# Reading nanobody substitutions on an archaeal glutaredoxin

The surface this nanobody covers is a patch of β-strands, helical turns and short loops on an archaeal glutaredoxin family protein, with aromatic and aliphatic side chains lying among charged ones. Every structure and binding outcome here is computed, and none has been measured.

Target sequence: MLSVTIYTKKECHLCLIAKEELEIIRREFHFTLEEVDIEKDAFAYEKFKHQIPIVEVDGEIISSGKVNGKKLKDKLKQGSQLR

Starting nanobody: QVQLQESGGGLVMTGGSLRLSCAVSGRTFRRLEPAWFRQAPGKEREFVSGMRSISGKEYSADSVKDRFTISRDKTKNTVYLQMNSLKPEDTAVYYCAAVNINFGLNLKSASSYEYWGQGTQVTVSS

Predicted structure:
Amino acid sequence: MLSVTIYTKKECHLCLIAKEELEIIRREFHFTLEEVDIEKDAFAYEKFKHQIPIVEVDGEIISSGKVNGKKLKDKLKQGSQLR
Amino acid sequence: QVQLQESGGGLVMTGGSLRLSCAVSGRTFRRLEPAWFRQAPGKEREFVSGMRSISGKEYSADSVKDRFTISRDKTKNTVYLQMNSLKPEDTAVYYCAAVNINFGLNLKSASSYEYWGQGTQVTVSS
Repeated sequence: MLSVTIYTKKECHLCLIAKEELEIIRREFHFTLEEVDIEKDAFAYEKFKHQIPIVEVDGEIISSGKVNGKKLKDKLKQGSQLR
Repeated sequence: QVQLQESGGGLVMTGGSLRLSCAVSGRTFRRLEPAWFRQAPGKEREFVSGMRSISGKEYSADSVKDRFTISRDKTKNTVYLQMNSLKPEDTAVYYCAAVNINFGLNLKSASSYEYWGQGTQVTVSS
């Protein structure tokens, strides 16, 4: 089962939209989903706050600012076929 | 500047275990994305295991999944690779690698990493 991580910050409307899109995709595909608040690291927040939300699958960043649903689904299909 | 120094390599029997260490010099240890790569003679360098520092999540190549584990000790500024159930095909020079935190990077790609150690030889015999 592949691991999906979404990097977020507080008061982030794009993060809310991205999380909703991930839950819709999760209806069709099995993956673990973890949310990581970048504000817990002041250096990371200051450097990356304008790229949030960031979506990562298995160590690869697949999108920034939004969910790339096609790319995410392609990664999930590849992982299922390899297993 | 970041300098990496591997240690812990050597000769081990099939089925054995080794723990590799990578001493990291510099003030930015907590800001690094560390990884291990390996290269056998005549083969391309391949990803072994890596870590996304902000999340603490680890990623491993399928060939070593469930046998190798990356870890770090922030008090000793050291990155480890615990290798269990070793096989002859694990024979290679193992490299510690690192890069500053950057969400534009694929942790499994060697081109993502800026800092590299000199390597330590691991030889697994029958």

Numbering runs sequentially along each chain, without an antibody numbering scheme. Target residues are labelled as such, and all others belong to the nanobody. Each variant is built on the best design so far, called the baseline, and compared with it.

## 1. N106I

N106I, in CDR3, is expected to reduce affinity. The asparagine rests against target E60, whereas isoleucine finds no stable partner, and neighbouring L107 loses its backbone hydrogen bond to target G59. A polar residue may suit this acidic spot better and help position the loop. The starting design remains the baseline.

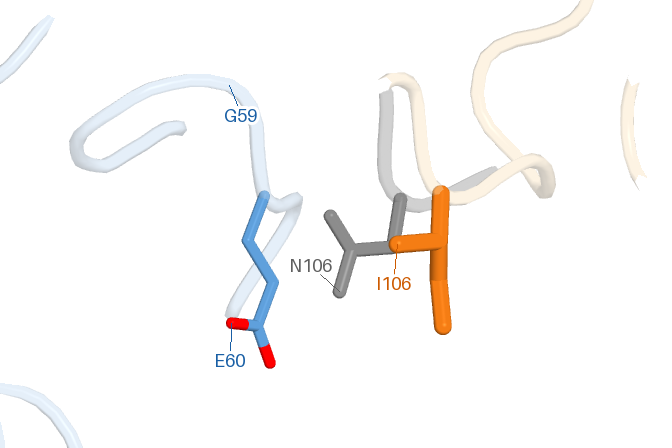
N106I near target G59 and E60, with the old side chain in gray, the new one in orange and target residues in blue. These views use one predicted model apiece and draw its polar contacts as dashes; the description keeps to bonds found in a majority of the models.

## 2. I54L/I101D/G104A

Together, I54L/I101D/G104A are predicted to be helpful. In CDR2, I54 contacts target Y7 and A44. Leucine keeps these, extends to target V36, I38 and K40, and forms a backbone hydrogen bond with that lysine, so its shape appears to suit this largely hydrophobic patch.

In CDR3, D101 retains the backbone hydrogen bond to target K47 while its packing moves from target F48 to F43. A104 grazes target G59 and I61, where glycine had no lasting contact. R52 and L105 gain hydrogen bonds to the backbone of target G59 and I61, respectively. No substitution can take sole credit, and all three enter the baseline.

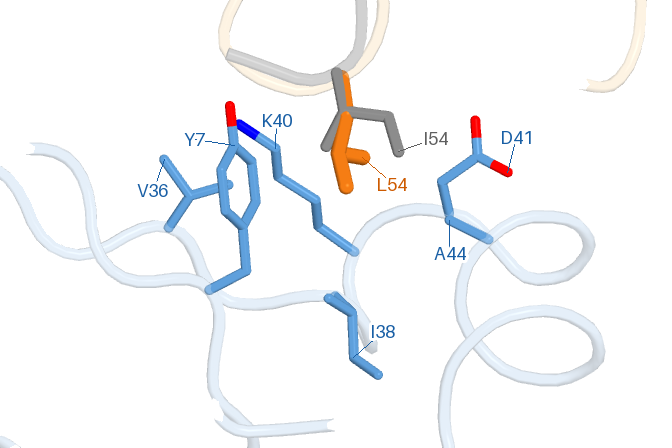
I54L among target Y7, V36, I38, K40, D41 and A44.

## 3. R52W/L54M

The CDR2 pair R52W/L54M scores far below the baseline and is dropped. The baseline's R52 forms a salt bridge with target E56 and a hydrogen bond to the backbone of target G59. Tryptophan cannot supply that charge, and methionine changes the shape offered to the hydrophobic patch. Either could matter, but the model finds no reliable binding arrangement to inspect.

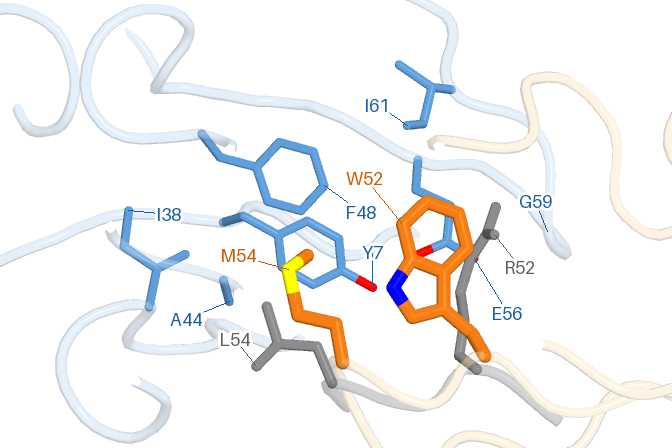
R52W/L54M with target Y7, I38, A44, E56 and G59.

## 4. F103I/A104S/L107Y

F103I/A104S/L107Y is predicted to bind much worse. In the baseline, F103 sits among target Y7, F48, I54 and I61, A104 makes only glancing contacts, and L107 lies against target G59. Losing the aromatic ring or enlarging residue 107 might spoil the fit, though the variant's placement is too uncertain to tell. The baseline stands.

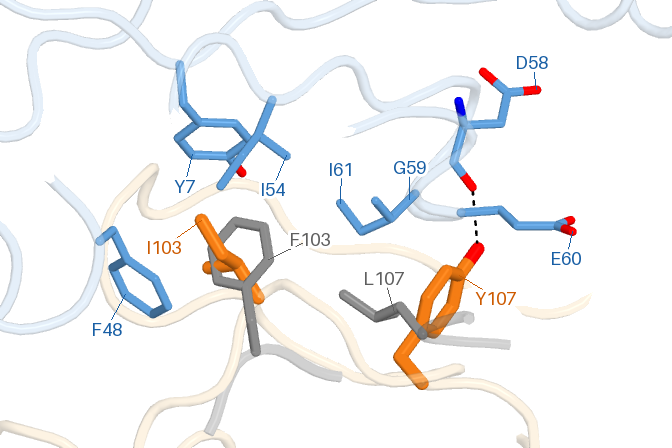
F103I/L107Y near target Y7, F48, I54, G59 and I61.

## 5. R52Y/D101N/L107H

R52Y/D101N/L107H is expected to reduce affinity sharply and is set aside. No dependable complex emerges. Tyrosine removes the positive charge facing target E56, asparagine neutralizes the residue beside target F43 and K47, and histidine puts a polar ring where leucine meets target G59. The missing salt bridge is a plausible cause, but it is not isolated.

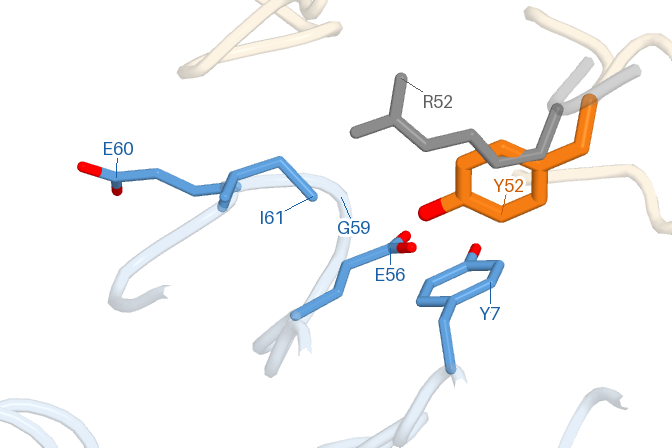
R52Y near target Y7, E56 and G59, with the variant laid onto the baseline's pose.

## 6. S55M

S55M, in CDR2, is predicted to be harmful. Serine only brushes target Y7 and V36, while methionine packs against target V36 and K40. However, L54 loses its packing on target K40, R52 its packing on target E56, and K57 its hydrogen bond to target S3. The longer side chain seems to gain contact at its neighbours' expense, so serine stays.

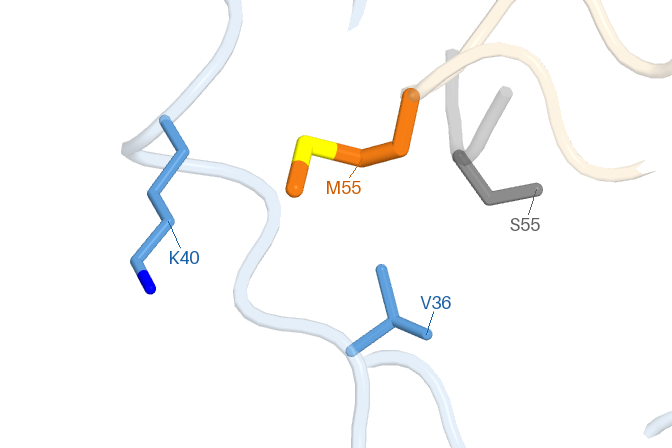
S55M beside target V36 and K40, with the baseline nanobody laid onto the variant's pose.

## 7. L107G

L107G scores below the baseline. Glycine keeps the backbone hydrogen bond to target G59 but gives up leucine's packing there. The salt bridge from K108 to target D58 disappears too, as does the hydrogen bond from Y59 to target E56. A side chain at 107 probably steadies this edge of the interface, and leucine is retained.

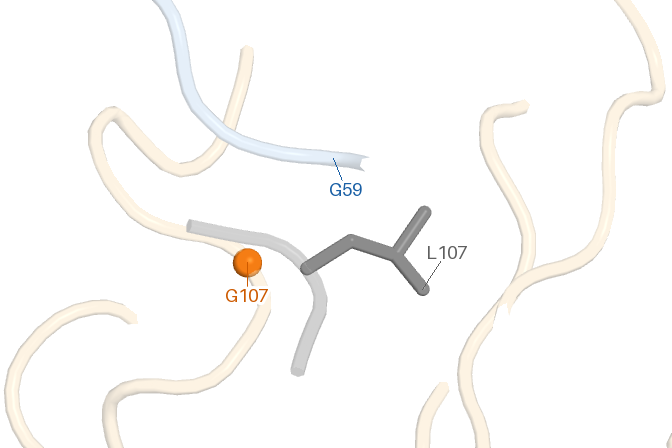
L107G next to target G59.

## 8. R52L/S55L

With R52L/S55L, the nanobody is predicted to bind far worse, and it cannot be placed with confidence. Leucine at 52 offers neither charge to target E56 nor a side-chain hydrogen bond to target G59. At 55, it adds bulk near target V36, where methionine was already unfavorable. Both may contribute, and neither is kept.

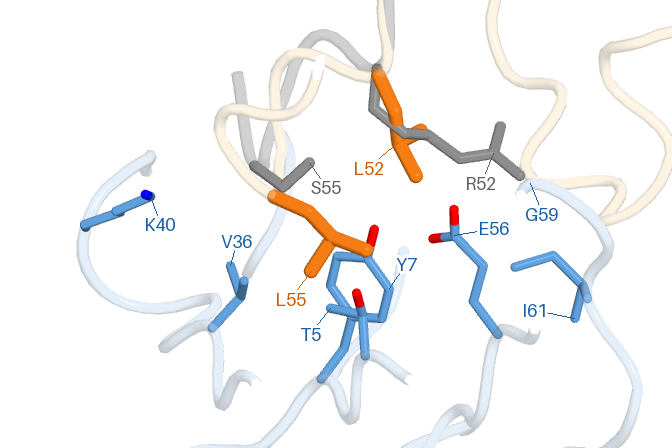
R52L/S55L near target Y7, V36, K40, E56 and G59, with the variant laid onto the baseline's pose.

## 9. Y59W/F103L/L105V

Y59W/F103L/L105V is predicted to be harmless but no improvement, leaving the baseline unchanged. Tryptophan still covers target D58 and G59, and hydrogen-bonds to target D58 in place of E56. L103 holds on to target Y7 and F48 but not to target I54 or I61. V105 keeps the backbone hydrogen bond to target I61 without leucine's packing. Gains and losses may cancel, but the ring at 103 is evidently dispensable in this combination.

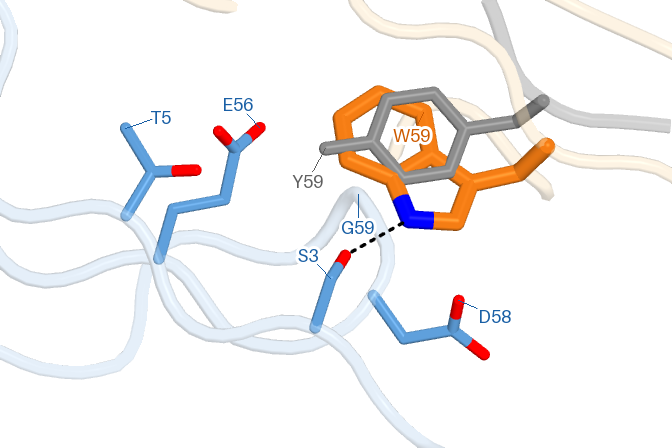
Y59W with target S3, T5, E56, D58 and G59.

## 10. N102D/L107I

N102D/L107I is expected to enhance affinity and becomes the baseline. The contacts change too little to explain why. Residue 102 still only skims target K47, now also F48, and isoleucine preserves leucine's packing and backbone hydrogen bond at target G59. Aspartate may be attracted to the nearby lysine, or β-branched isoleucine may stiffen the loop, but their effects cannot be separated.

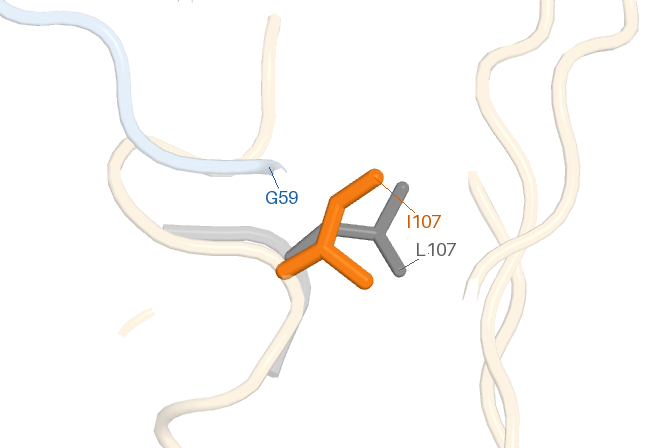
L107I against target G59.

## 11. R52S/F103L

R52S/F103L is predicted to be very harmful and is discarded. Serine hydrogen-bonds to target Y7 but loses arginine's contacts with target E56, G59 and I61, and Y59 also loses its hydrogen bond to target E56. L103 retains only target F48 and I61 as partners. Since F103L was tolerated in variant 9, albeit in different company, suspicion falls mainly on R52S.

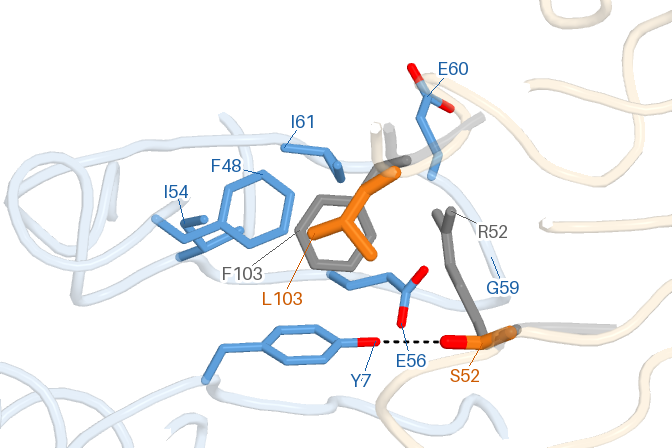
R52S/F103L with target Y7, F48, I54, E56, G59 and I61.

## 12. R31H

R31H, in CDR1, is predicted to bind better and is carried forward. In the preceding baseline, arginine packs on target F43 and forms a salt bridge with target D41. Histidine gives up the bridge but touches both target F43 and F48. A compact ring against these phenylalanines appears to be worth more than the charge pair.

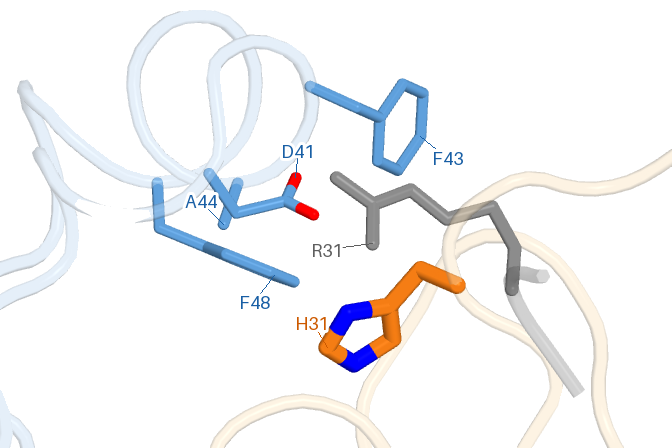
R31H near target D41, F43, A44 and F48.

## 13. H31Y/L105S

H31Y/L105S scores about level with the baseline, which stays in place. Tyrosine contacts target F43 but no longer F48, so reaching both may be unnecessary. Serine preserves the backbone hydrogen bond from 105 to target I61, as valine did. That interaction uses main-chain atoms, which could explain why such different side chains are accepted.

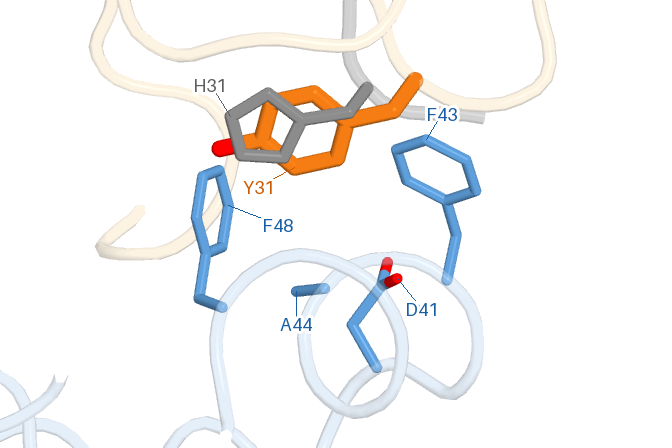
H31Y near target D41, F43, A44 and F48.

## 14. L54K/L105K

A large drop in affinity is expected for L54K/L105K, so it goes no further. K105 maintains the backbone hydrogen bond to target I61. K54, however, loses leucine's whole patch around target Y7, V36, I38, K40 and A44, and touches target F48 instead. Placing a charge on that largely hydrophobic surface is the likelier problem, although the pair is tested together.

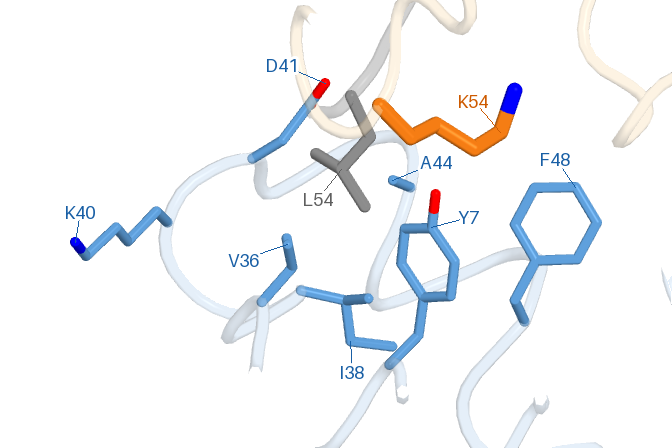
L54K with target Y7, V36, I38, K40, A44 and F48.

## 15. H31N/D101L/L105F

H31N/D101L/L105F scores well below the baseline and is not adopted. N31 keeps target F43 but loses F48. L101 also stays on target F43, yet lacks the backbone hydrogen bond to target K47, while F105 retains its own to target I61. R30 trades packing on target F43 for a salt bridge with target D41. A looser hold on the helix bearing target F43 and K47 may account for the decline.

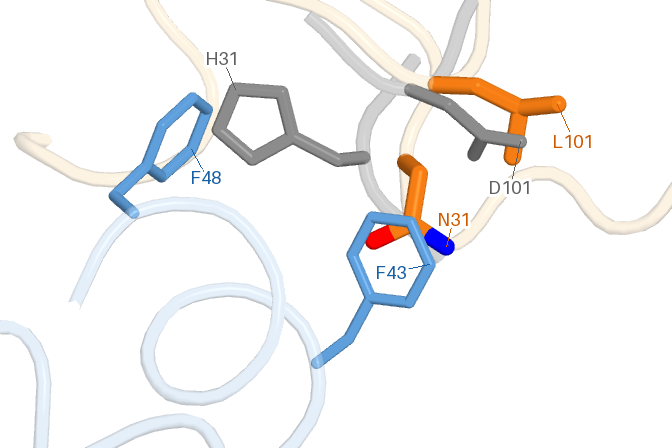
H31N/D101L beside target F43 and F48.

## 16. R52K/S55I

R52K/S55I is predicted to bind considerably worse, and the baseline holds. Lysine preserves the salt bridge with target E56 but not arginine's packing or its hydrogen bond to target G59. I55 presses against target Y7 and V36. The nanobody shifts, separating L54 from target Y7 and loosening CDR1. Charge alone may be insufficient at 52, though added bulk at 55 could also drive the movement.

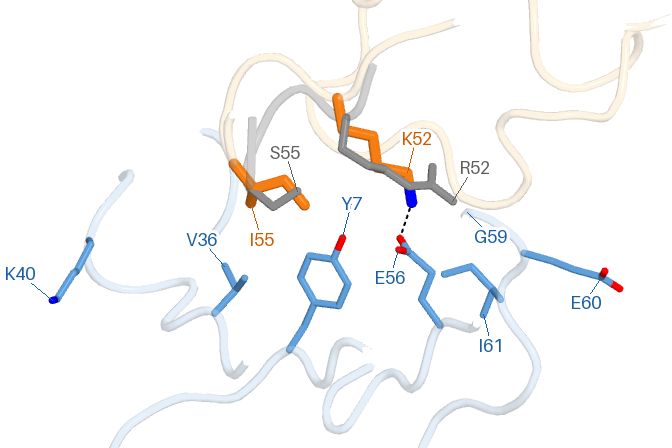
R52K/S55I with target Y7, V36, K40, E56, G59 and I61.

## 17. R30K/A104D/I107R

R30K/A104D/I107R is expected to reduce affinity greatly and is rejected. It yields no trustworthy complex, so explanations are tentative. Lysine replaces an arginine lying on target F43, aspartate brings charge close to target G59 and I61, and arginine replaces the compact hydrophobic group against target G59.

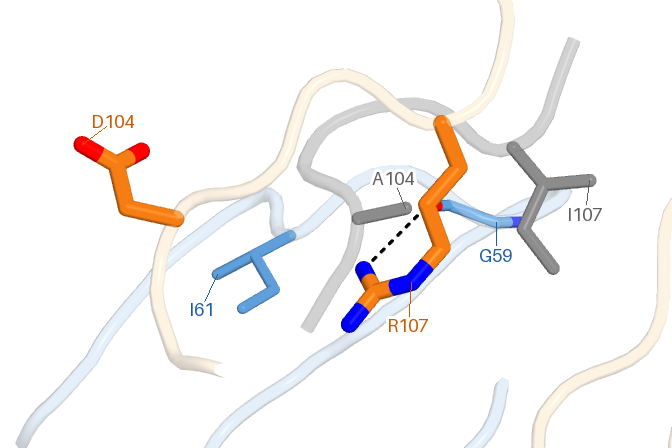
A104D/I107R near target G59 and I61.

## The resulting design

The best design is variant 12, which carries R31H/I54L/I101D/N102D/G104A/L107I. It is predicted to bind far better than the starting nanobody, with a confidently modelled interface.

Final nanobody: QVQLQESGGGLVMTGGSLRLSCAVSGRTFRHLEPAWFRQAPGKEREFVSGMRSLSGKEYSADSVKDRFTISRDKTKNTVYLQMNSLKPEDTAVYYCAAVNDDFALNIKSASSYEYWGQGTQVTVSS

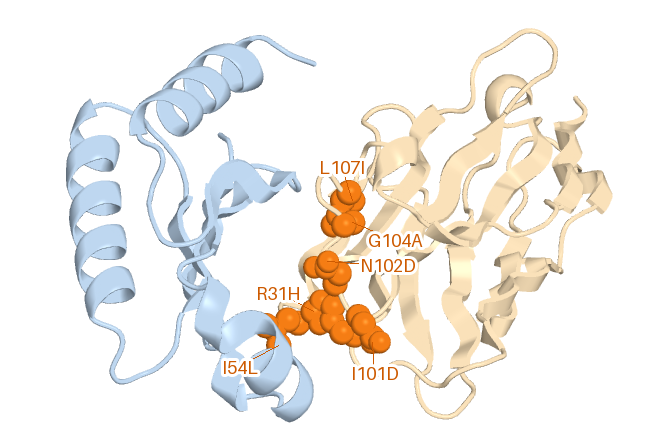
The final complex, with the target in pale blue, the nanobody in pale orange and side chains that differ from the start as orange spheres.

## What this target wants from a binder

The predictions favor hydrophobic packing bordered by well-placed polar contacts. Leucine at 54 covers the patch around target Y7, V36, I38 and A44, and phenylalanine at 103 meets target Y7, F48, I54 and I61, though leucine can serve there in some combinations. Beside target F43, a ring is favored at 31, especially histidine. Aspartates at 101 and 102 suit the region near target K47, although neither was tested alone.

On the acidic side, the predictions favor arginine at 52, reaching both target E56 and the backbone of target G59. Every replacement fared much worse, always alongside another substitution. K57 and K108 pair with target E34 and D58, while position 59 accepts tyrosine or tryptophan. CDR3 follows the target backbone through 105, where the side chain can vary, and 107, where isoleucine or leucine is preferred, with asparagine at 106 between them.

The changes to avoid, by these predictions, are replacing R52, enlarging S55, putting isoleucine at 106 or stripping the side chain from 107. Charge at 54 or 104 and large polar residues at 107 are also suspect, on the evidence of combined substitutions.